# Redesigning a minibinder for the Enterobacterales sporulation and cell division repeat protein

The surface covered by this binder is a patch of strands on the target, flanked by a lysine-bearing helix and nearby loops. Its middle is largely nonpolar, while its edges are rich in positive charge. The target is a sporulation and cell division repeat protein from Enterobacterales, and the sequence shown may be one domain of it. Domains of this family are known for binding peptidoglycan at the site of cell division.

Target sequence: MEPPKPKVEAPPAPKPEPKPVVEEKAAPTGKAYVVQLGALKNADKVNEIVGKLRGAGYRVYTSPSTPVQGKITRILVGPDASKDKLKGSLGELKQLSGLSGVVMGYTPN

The binder is an 83-residue minibinder that meets this surface mainly through its first and third helices.

Starting binder sequence: SAILLRGARTYFRAQDYMVEALQGDPSPAYKRRNVRNAVRDLRIVIRYLKSQLHNLDDDDRDVAQDPIRKFERELRGAEALLQ

In silico complex, binder last:
């Protein structure tokens, strides 16, 4: 029974760690890059896209970190030291999000 | 690099204007004003990045090429909205 298994969805974790996902401080050594994926005013759509991308294994963050309906929220993927890895991801990112991103420099400090 | 960071900030401003034009107040005057501002900032960032390519190292110069092409496409699209 139940062949399809949604690959995400943290169920009843008794331990109260509400600020988990983004985990550790990024790796601040050397040059890093990000994909600027897009910007939207629709907070529900932002959350949907972020969920899809994280479910596919991408490190995703938004600016601001909490989307607010009617305010611009920017979606970014990374950071990653490999510009070529991020460039190679652009096709899948577009397929999952509908957004055409571009690799940009990221300043860790 | 400082060059890529400044380019990104200028582009984000243009992107914000386009988001306001396409997803904000439906007033035609508001839309046109935001599109004009986006066009100005797109021209600024494209010119800036092209003028600074020789000051970037090989990795950053390589990274800058795709954004420049994307920004040029976005500029043409924004200009078409002002017709």
């Amino acid at each position: 029974m139940e062949p399809p298994k949604p690959k995400v969805e943290a169920p009843p974790a008794p331990k109260p760690e509400p600020k988990p996902v983004v985990e550790e401080k990024a790796a601040p050594t050397g040059k890093a890059y990000v994909v600027q994926l897009g910007a939207l005013k629709n907070a529900d759509k932002v959350n949907e896209i972020v969920g899809k991308l994280r479910g596919a294994g991408y490190r995703v963050y938004t600016s601001p970190s909490t989307p607010v309906q009617g305010k611009i929220t920017r979606i970014l993927v990374g950071p990653d030291a490999s510009k070529d890895k991020l460039k190679g991801s652009l096709g899948e990112l577009k397929q999952l999000s509908g957004l055409s991103g571009v690799v940009m420099g990221y300043t860790p400090n | 690099s400082a060059i890529l960071l400044r380019g990104a900030r200028t582009y984000f401003r243009a992107q914000d204007y386009m988001v306001e034009a396409l997803q904000g107040d439906p007033s035609p005057a508001y839309k046109r004003r935001n599109v004009r501002n986006a066009v100005r900032d797109l021209r600024i960032v494209i010119r800036y990045l092209k003028s600074q390519l020789h000051n970037l190292d090989d990795d950053d110069r390589d990274v800058a090429q795709d954004p420049i092409r994307k920004f040029e496409r976005e500029l043409r699209g924004a200009e078409a909205l002002l017709q």

In the starting model, helix 1 of the binder set Phe12 against the target's Gln36, Arg74 and Met104. Further along, Asp16 paired with Arg74, Val19 lay against Ala39, Lys41 and Ile72, and Glu20 paired with Lys41. On helix 3, Asp59, Asp60, Asp62 and Asp66 faced the target's Lys31, Lys83 and Lys87, Val63 sat among Tyr33, Lys83 and Val103, and Phe71 touched Met104. Structures and outcomes alike were computed by a predictive model, not measured, so whether any of these designs really binds is unknown.

Round 1. The first mutations, F12N/D57E, fell in helix 1 and in the loop before helix 3. The variant's engagement with the target was predicted to intensify, by a plain margin, and it became the incumbent. Phe12 had covered Gln36, Arg74 and Met104; Asn12 kept only Arg74, adding a hydrogen bond to it from its own backbone. Glu57 preserved Asp57's salt bridge with Lys31. A polar side chain may suit the polar Gln36 and Arg74 better than an aromatic ring, but this round could not separate the two changes.

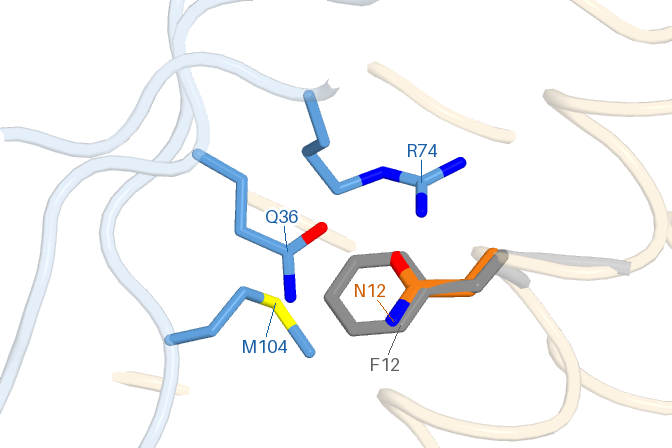
Close-up of F12N, with the old side chain in gray, the new one in orange and the target's Gln36, Arg74 and Met104 in blue. Each close-up shows one of several predicted models, with close polar atoms joined by dashes; the discussion ignores those that don't recur across predictions.

Round 2. N12F put phenylalanine back at position 12 while leaving Glu57 in place. Applied to this binder, it was predicted to be strongly detrimental to binding, and the incumbent stayed. Phe12 regained its contacts with Gln36, Arg74 and Met104 and kept the backbone hydrogen bond to Arg74, but the whole pose shifted and Asp60 lost its hydrogen bond to Tyr33. More contact at position 12 therefore did not mean a better prediction. Because only this residue changed, the round isolated a preference for Asn over Phe.

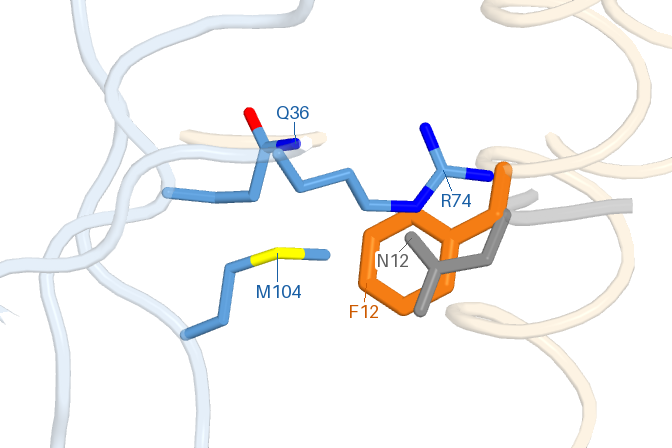
Close-up of N12F with the target's Gln36, Arg74 and Met104.

Round 3. D62T/F71L changed two helix 3 residues. The verdict was strongly destabilizing for binding, as predicted, and the incumbent was kept. Asp62 had formed a salt bridge with Lys87, and Phe71 had rested on Met104. The model could not place the variant reliably, so its new contacts cannot be read. Threonine has no charge to offer a lysine, which may have contributed, but the share owed to F71L is unknown.

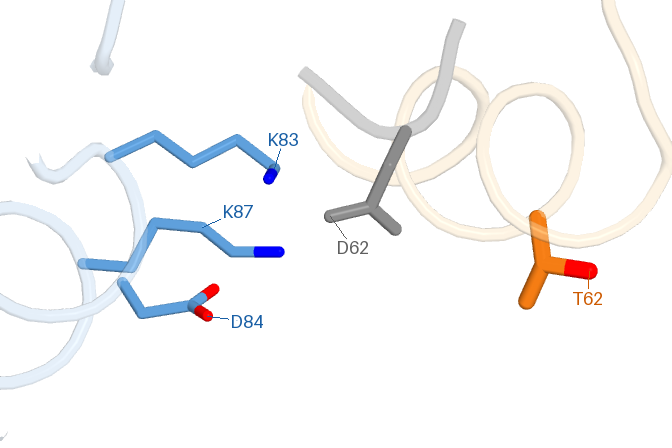
Close-up of D62T, laid onto the earlier design's pose, with the target's Lys83, Asp84 and Lys87.

Round 4. D16E lengthened an acidic side chain in the middle of helix 1. With it, the target was modelled as associating less readily than with the incumbent, which was retained. Glu16 still touched Ile72 and still formed the salt bridge with Arg74, and Gln23 even gained contact with Lys41. The listed contacts do not explain the loss; perhaps the longer side chain simply fits less well here.

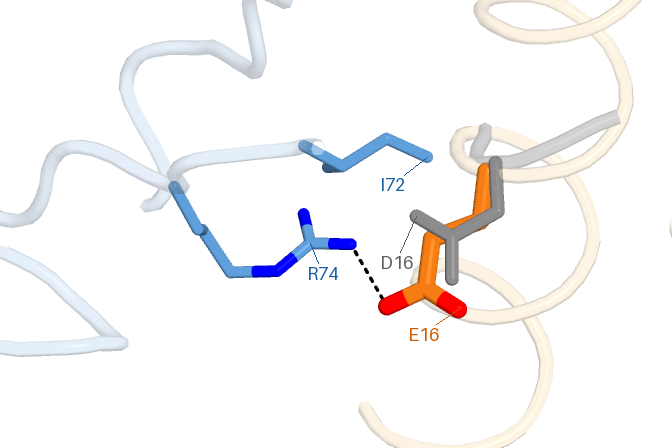
Close-up of D16E with the target's Ile72 and Arg74.

Round 5. L5M/Q15R altered helix 1 near its start and at its centre. The thing to know about this pair is that it was predicted to weaken the interaction greatly, so the incumbent stood. Leu5 had made only slight contact with Gly105 and Thr107, whereas Gln15 had lain against Ala39 and hydrogen-bonded to Arg74. The variant had no dependable pose. Placing a positive arginine where Gln15 had met the positive Arg74 is a plausible source of trouble, though L5M was not tested apart from it.

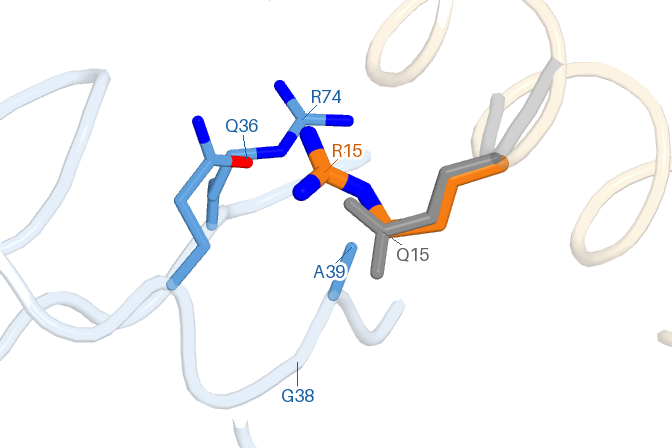
Close-up of Q15R, laid onto the earlier design's pose, with the target's Gln36, Gly38, Ala39 and Arg74.

Round 6. E57D returned the loop residue to aspartate, with Asn12 still present. The variant's engagement with the target was predicted to strengthen plainly, and it became the new incumbent. Both side chains formed a salt bridge with Lys31, so the contacts do not show why the shorter acid did better. The comparison does suggest that D57E had not been the helpful half of the first round.

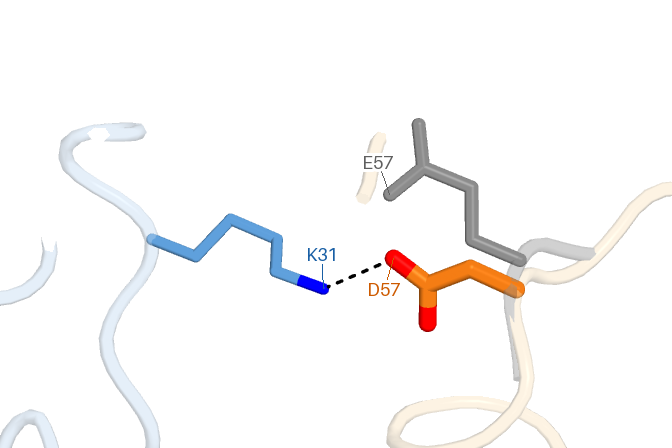
Close-up of E57D with the target's Lys31.

Round 7. D57E/D62P combined the longer acid in the loop with a proline in helix 3. Applied to this binder, the pair was predicted to be severely detrimental to binding, and the incumbent remained. Glu57 held its salt bridge with Lys31. Asp62 had bridged both Lys83 and Lys87, while Pro62 made no steady contact with the target. Losing that negative charge probably mattered, since proline cannot pair with lysine, but the two mutations were not separated.

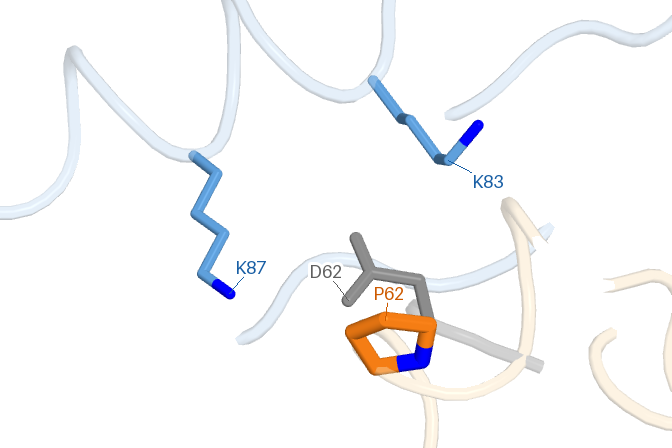
Close-up of D62P with the target's Lys83 and Lys87.

Round 8. P67S replaced a proline in helix 3. The verdict was stabilizing for binding, by a plain predicted margin, and the variant became the incumbent. Pro67 had lain against Val102 and Met104; the side chain of Ser67 instead hydrogen-bonded to the backbone of Val103. Tyr11 also gained contact with Met104, and Gln15 a hydrogen bond to Gln36. The benefit could come from the new bond or from removing proline, which fits poorly within helices, and this round alone could not say which.

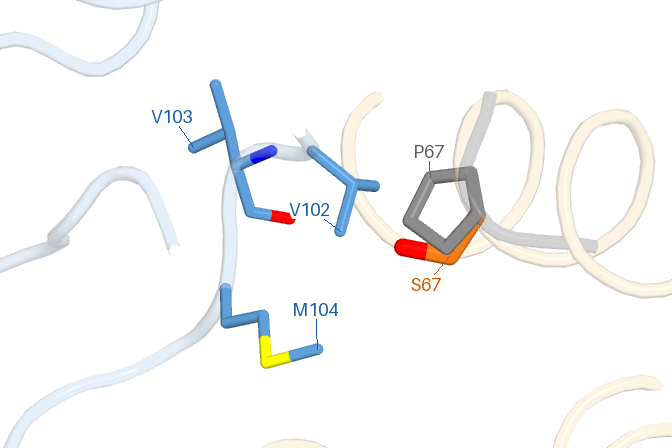
Close-up of P67S with the target's Val102, Val103 and Met104.

Round 9. D57R/D59R reversed two charges, one in the loop and one in helix 3. With both in place, the target was modelled as associating less readily than with the incumbent, which was kept. Asp57 had paired with Lys31, and Asp59 with Lys83. Arg57 found no steady contact, and Arg59 touched Lys83 without a salt bridge. The likely reason is charge: arginine and lysine are both positive. Neither reversal was tried alone.

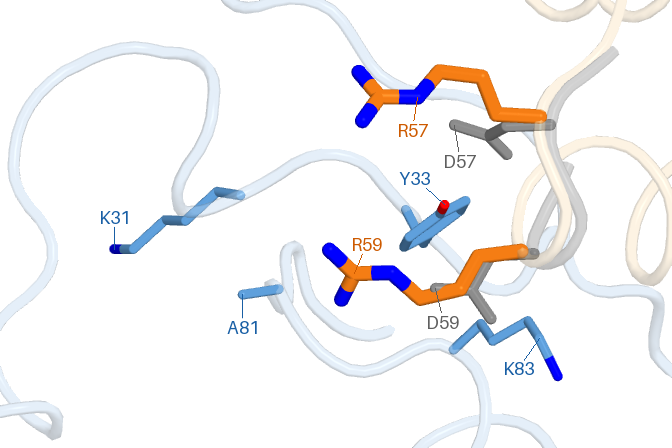
Close-up of D57R and D59R with the target's Lys31, Tyr33, Ala81 and Lys83.

Round 10. S67A trimmed the helix 3 serine to alanine. The thing to know about it is that it was predicted to leave the interaction about as it was, and the incumbent was retained. Ser67's hydrogen bond to the backbone of Val103 disappeared, leaving Ala67 with slight contacts to Val102, Val103 and Met104, while Phe71 gained contact with Val102. That bond therefore seems not to be essential, which makes the removal of proline the likelier source of the earlier gain.

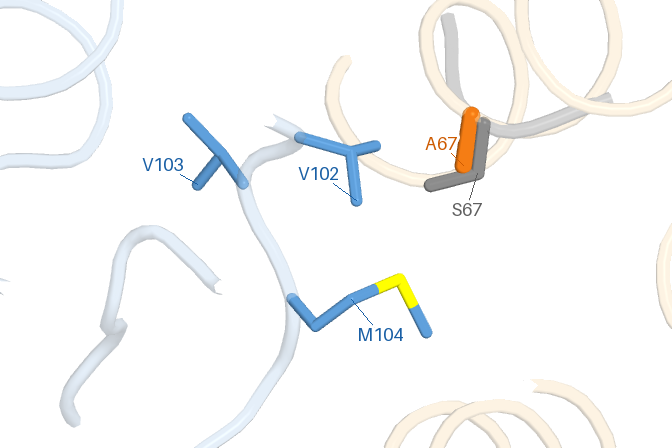
Close-up of S67A with the target's Val102, Val103 and Met104.

Round 11. Q23D/D62E changed the loop after helix 1 and an acidic position in helix 3. The variant's engagement with the target was predicted to remain about steady, and the incumbent stayed. Gln23's side chain had hydrogen-bonded to the backbone of Ala39 and Lys41; Asp23 kept only a hydrogen bond from its own backbone to Lys41. Glu62 reproduced Asp62's salt bridges with Lys83 and Lys87, consistent with its having the same charge. Only the pair's combined effect was seen.

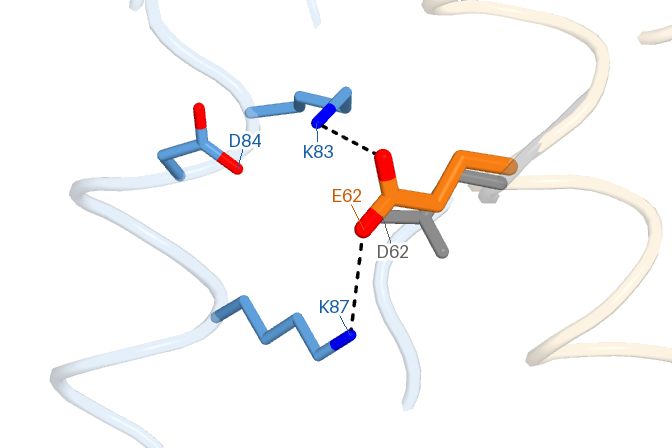
Close-up of D62E with the target's Lys83, Asp84 and Lys87.

Round 12. V63Y put a large aromatic residue in helix 3. Applied to this binder, it was predicted to be strongly detrimental to binding, and the incumbent was kept. Val63 had nestled against Tyr33, Lys83 and Val103. For Tyr63 the model offered no trustworthy placement. A likely reason is size, with too little room for a ring where valine had fitted.

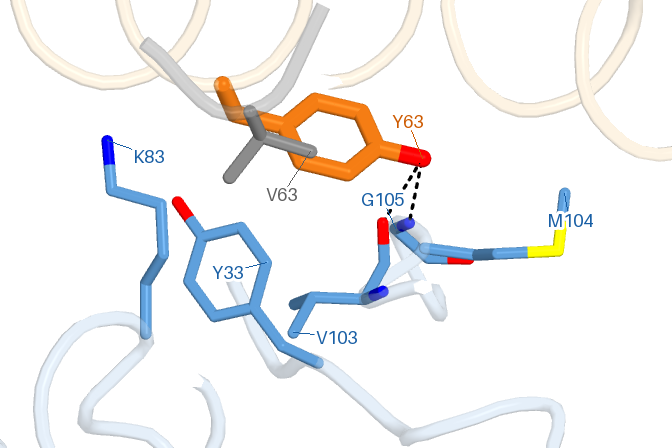
Close-up of V63Y with the target's Tyr33, Lys83, Val103, Met104 and Gly105.

Round 13. Q23N shortened the loop side chain while keeping its amide. The verdict was destabilizing for binding, by a plain predicted margin, so the incumbent stood. Gln23 had hydrogen-bonded to the backbone of Ala39 and Lys41 and rested on Leu40; Asn23 kept just a glancing contact with Lys41. The shorter side chain probably could not reach the same partners.

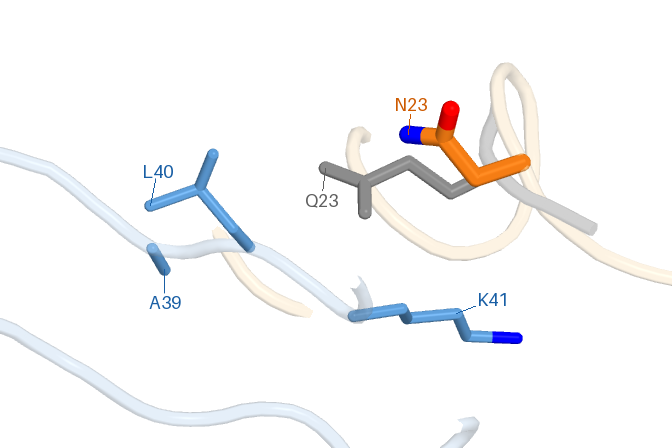
Close-up of Q23N with the target's Ala39, Leu40 and Lys41.

Round 14. S67E introduced a longer, charged residue at position 67. With it, the target was modelled as associating about as readily as with the incumbent, which was retained. Ser67's hydrogen bond to the backbone of Val103 gave way to contacts between Glu67 and Val102 and Met104. Position 67 thus appeared tolerant of size and charge, perhaps because the side chain has room to adjust.

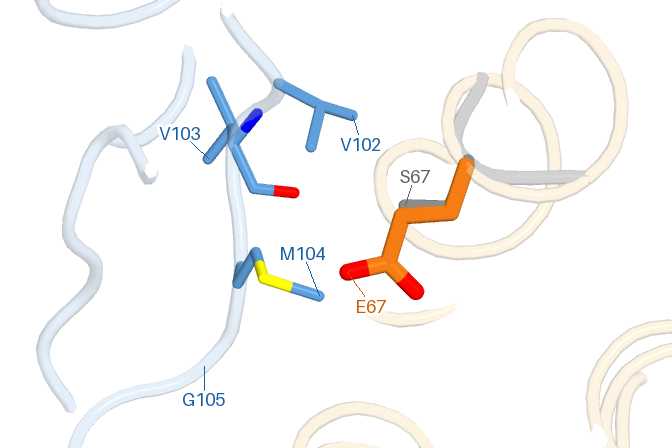
Close-up of S67E with the target's Val102, Val103, Met104 and Gly105.

Round 15. V63E placed a negative charge at the helix 3 valine. The thing to know about it is that it was predicted to weaken the interaction greatly, and the incumbent remained. Val63 had touched Tyr33, Lys83 and Val103; Glu63 kept only Val103 and gained no salt bridge with Lys83. Leu5 also lost Tyr106. A charged side chain probably sits poorly against the nonpolar Val103.

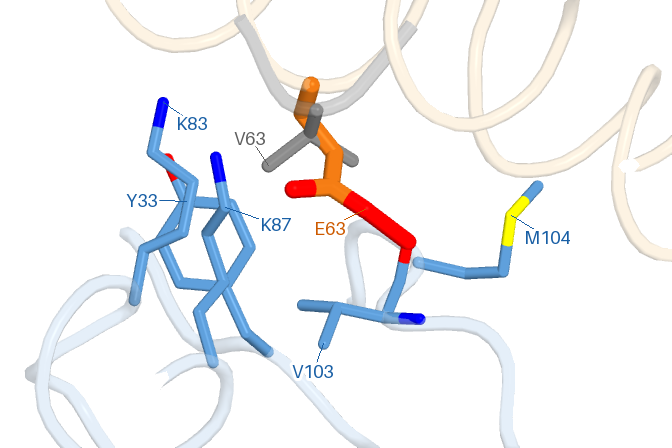
Close-up of V63E with the target's Tyr33, Lys83, Lys87, Val103 and Met104.

Round 16. A8W exchanged a small helix 1 residue for a very large one. The variant's engagement with the target was predicted to fade plainly, and the incumbent was kept. Ala8 had rested on Met104; Trp8 did so too and added Leu76. Elsewhere, Leu5 lost Tyr106 and Gln23 lost its hydrogen bond to the backbone of Ala39. The bulk of tryptophan may have disturbed its surroundings, costing more than the added contact returned.

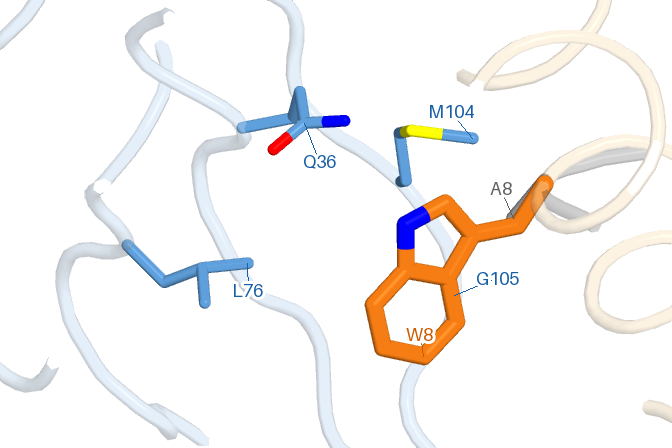
Close-up of A8W with the target's Gln36, Leu76, Met104 and Gly105.

Round 17. Q23D tested aspartate in the loop by itself. Applied to this binder, it was predicted to be roughly neutral for binding, and the incumbent stayed. Asp23 lost Gln23's side-chain hydrogen bonds and its contact with Leu40, but its backbone hydrogen-bonded to Lys41 and its side chain lay against that residue. Attraction between opposite charges may compensate here, which the equally short but uncharged Asn23 could not offer.

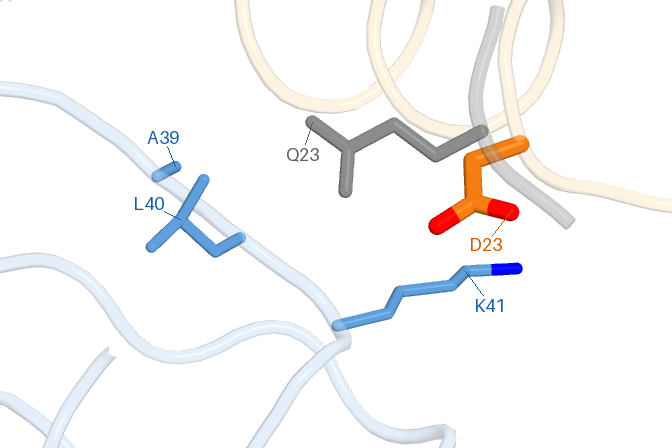
Close-up of Q23D with the target's Ala39, Leu40 and Lys41.

The overall best was therefore the incumbent set in round 8, which differs from the start by F12N and P67S and was predicted to bind far better than it.

Final binder sequence: SAILLRGARTYNRAQDYMVEALQGDPSPAYKRRNVRNAVRDLRIVIRYLKSQLHNLDDDDRDVAQDSIRKFERELRGAEALLQ

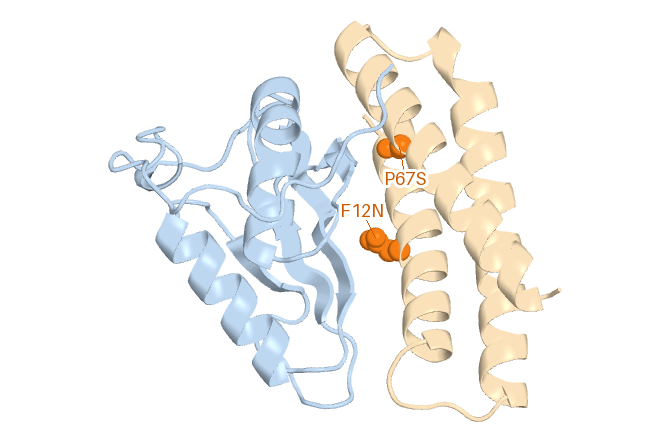
The whole final complex, with the target in pale blue, the binder in pale orange and the side chains that differ from the start as orange spheres.

What this target wants from a binder, as far as the predictions show, is acid at the edges and a close, modest fit in the middle. They favor negative side chains facing Lys31, Lys83 and Lys87. Aspartate was preferred to glutamate at position 57, and also at position 16 opposite Arg74, so matching the charge is not always enough. At position 62, glutamate was tolerated alongside Q23D, while threonine and proline appeared only in pairs that fared badly. Arginines facing the lysines are best avoided, though they too were tested only as a pair.

In the middle, the predictions favor valine at position 63, where both a bulky ring and a charge were heavily penalized, and a small residue at position 8. Position 12 favors asparagine over phenylalanine, even though phenylalanine touches more of the target. Position 67 accepts serine, alanine or glutamate about equally, and proline looks like the residue to avoid. Position 23 suits glutamine or aspartate, but not asparagine. The evidence is weaker for Leu5, Gln15 and Phe71, each changed only alongside another residue, and Val19, Glu20, Asp60 and Asp66 make sensible contacts that were never tested. The broadest lesson is that counting contacts is a poor guide: fit, charge and helix-friendly residues tracked the predictions better.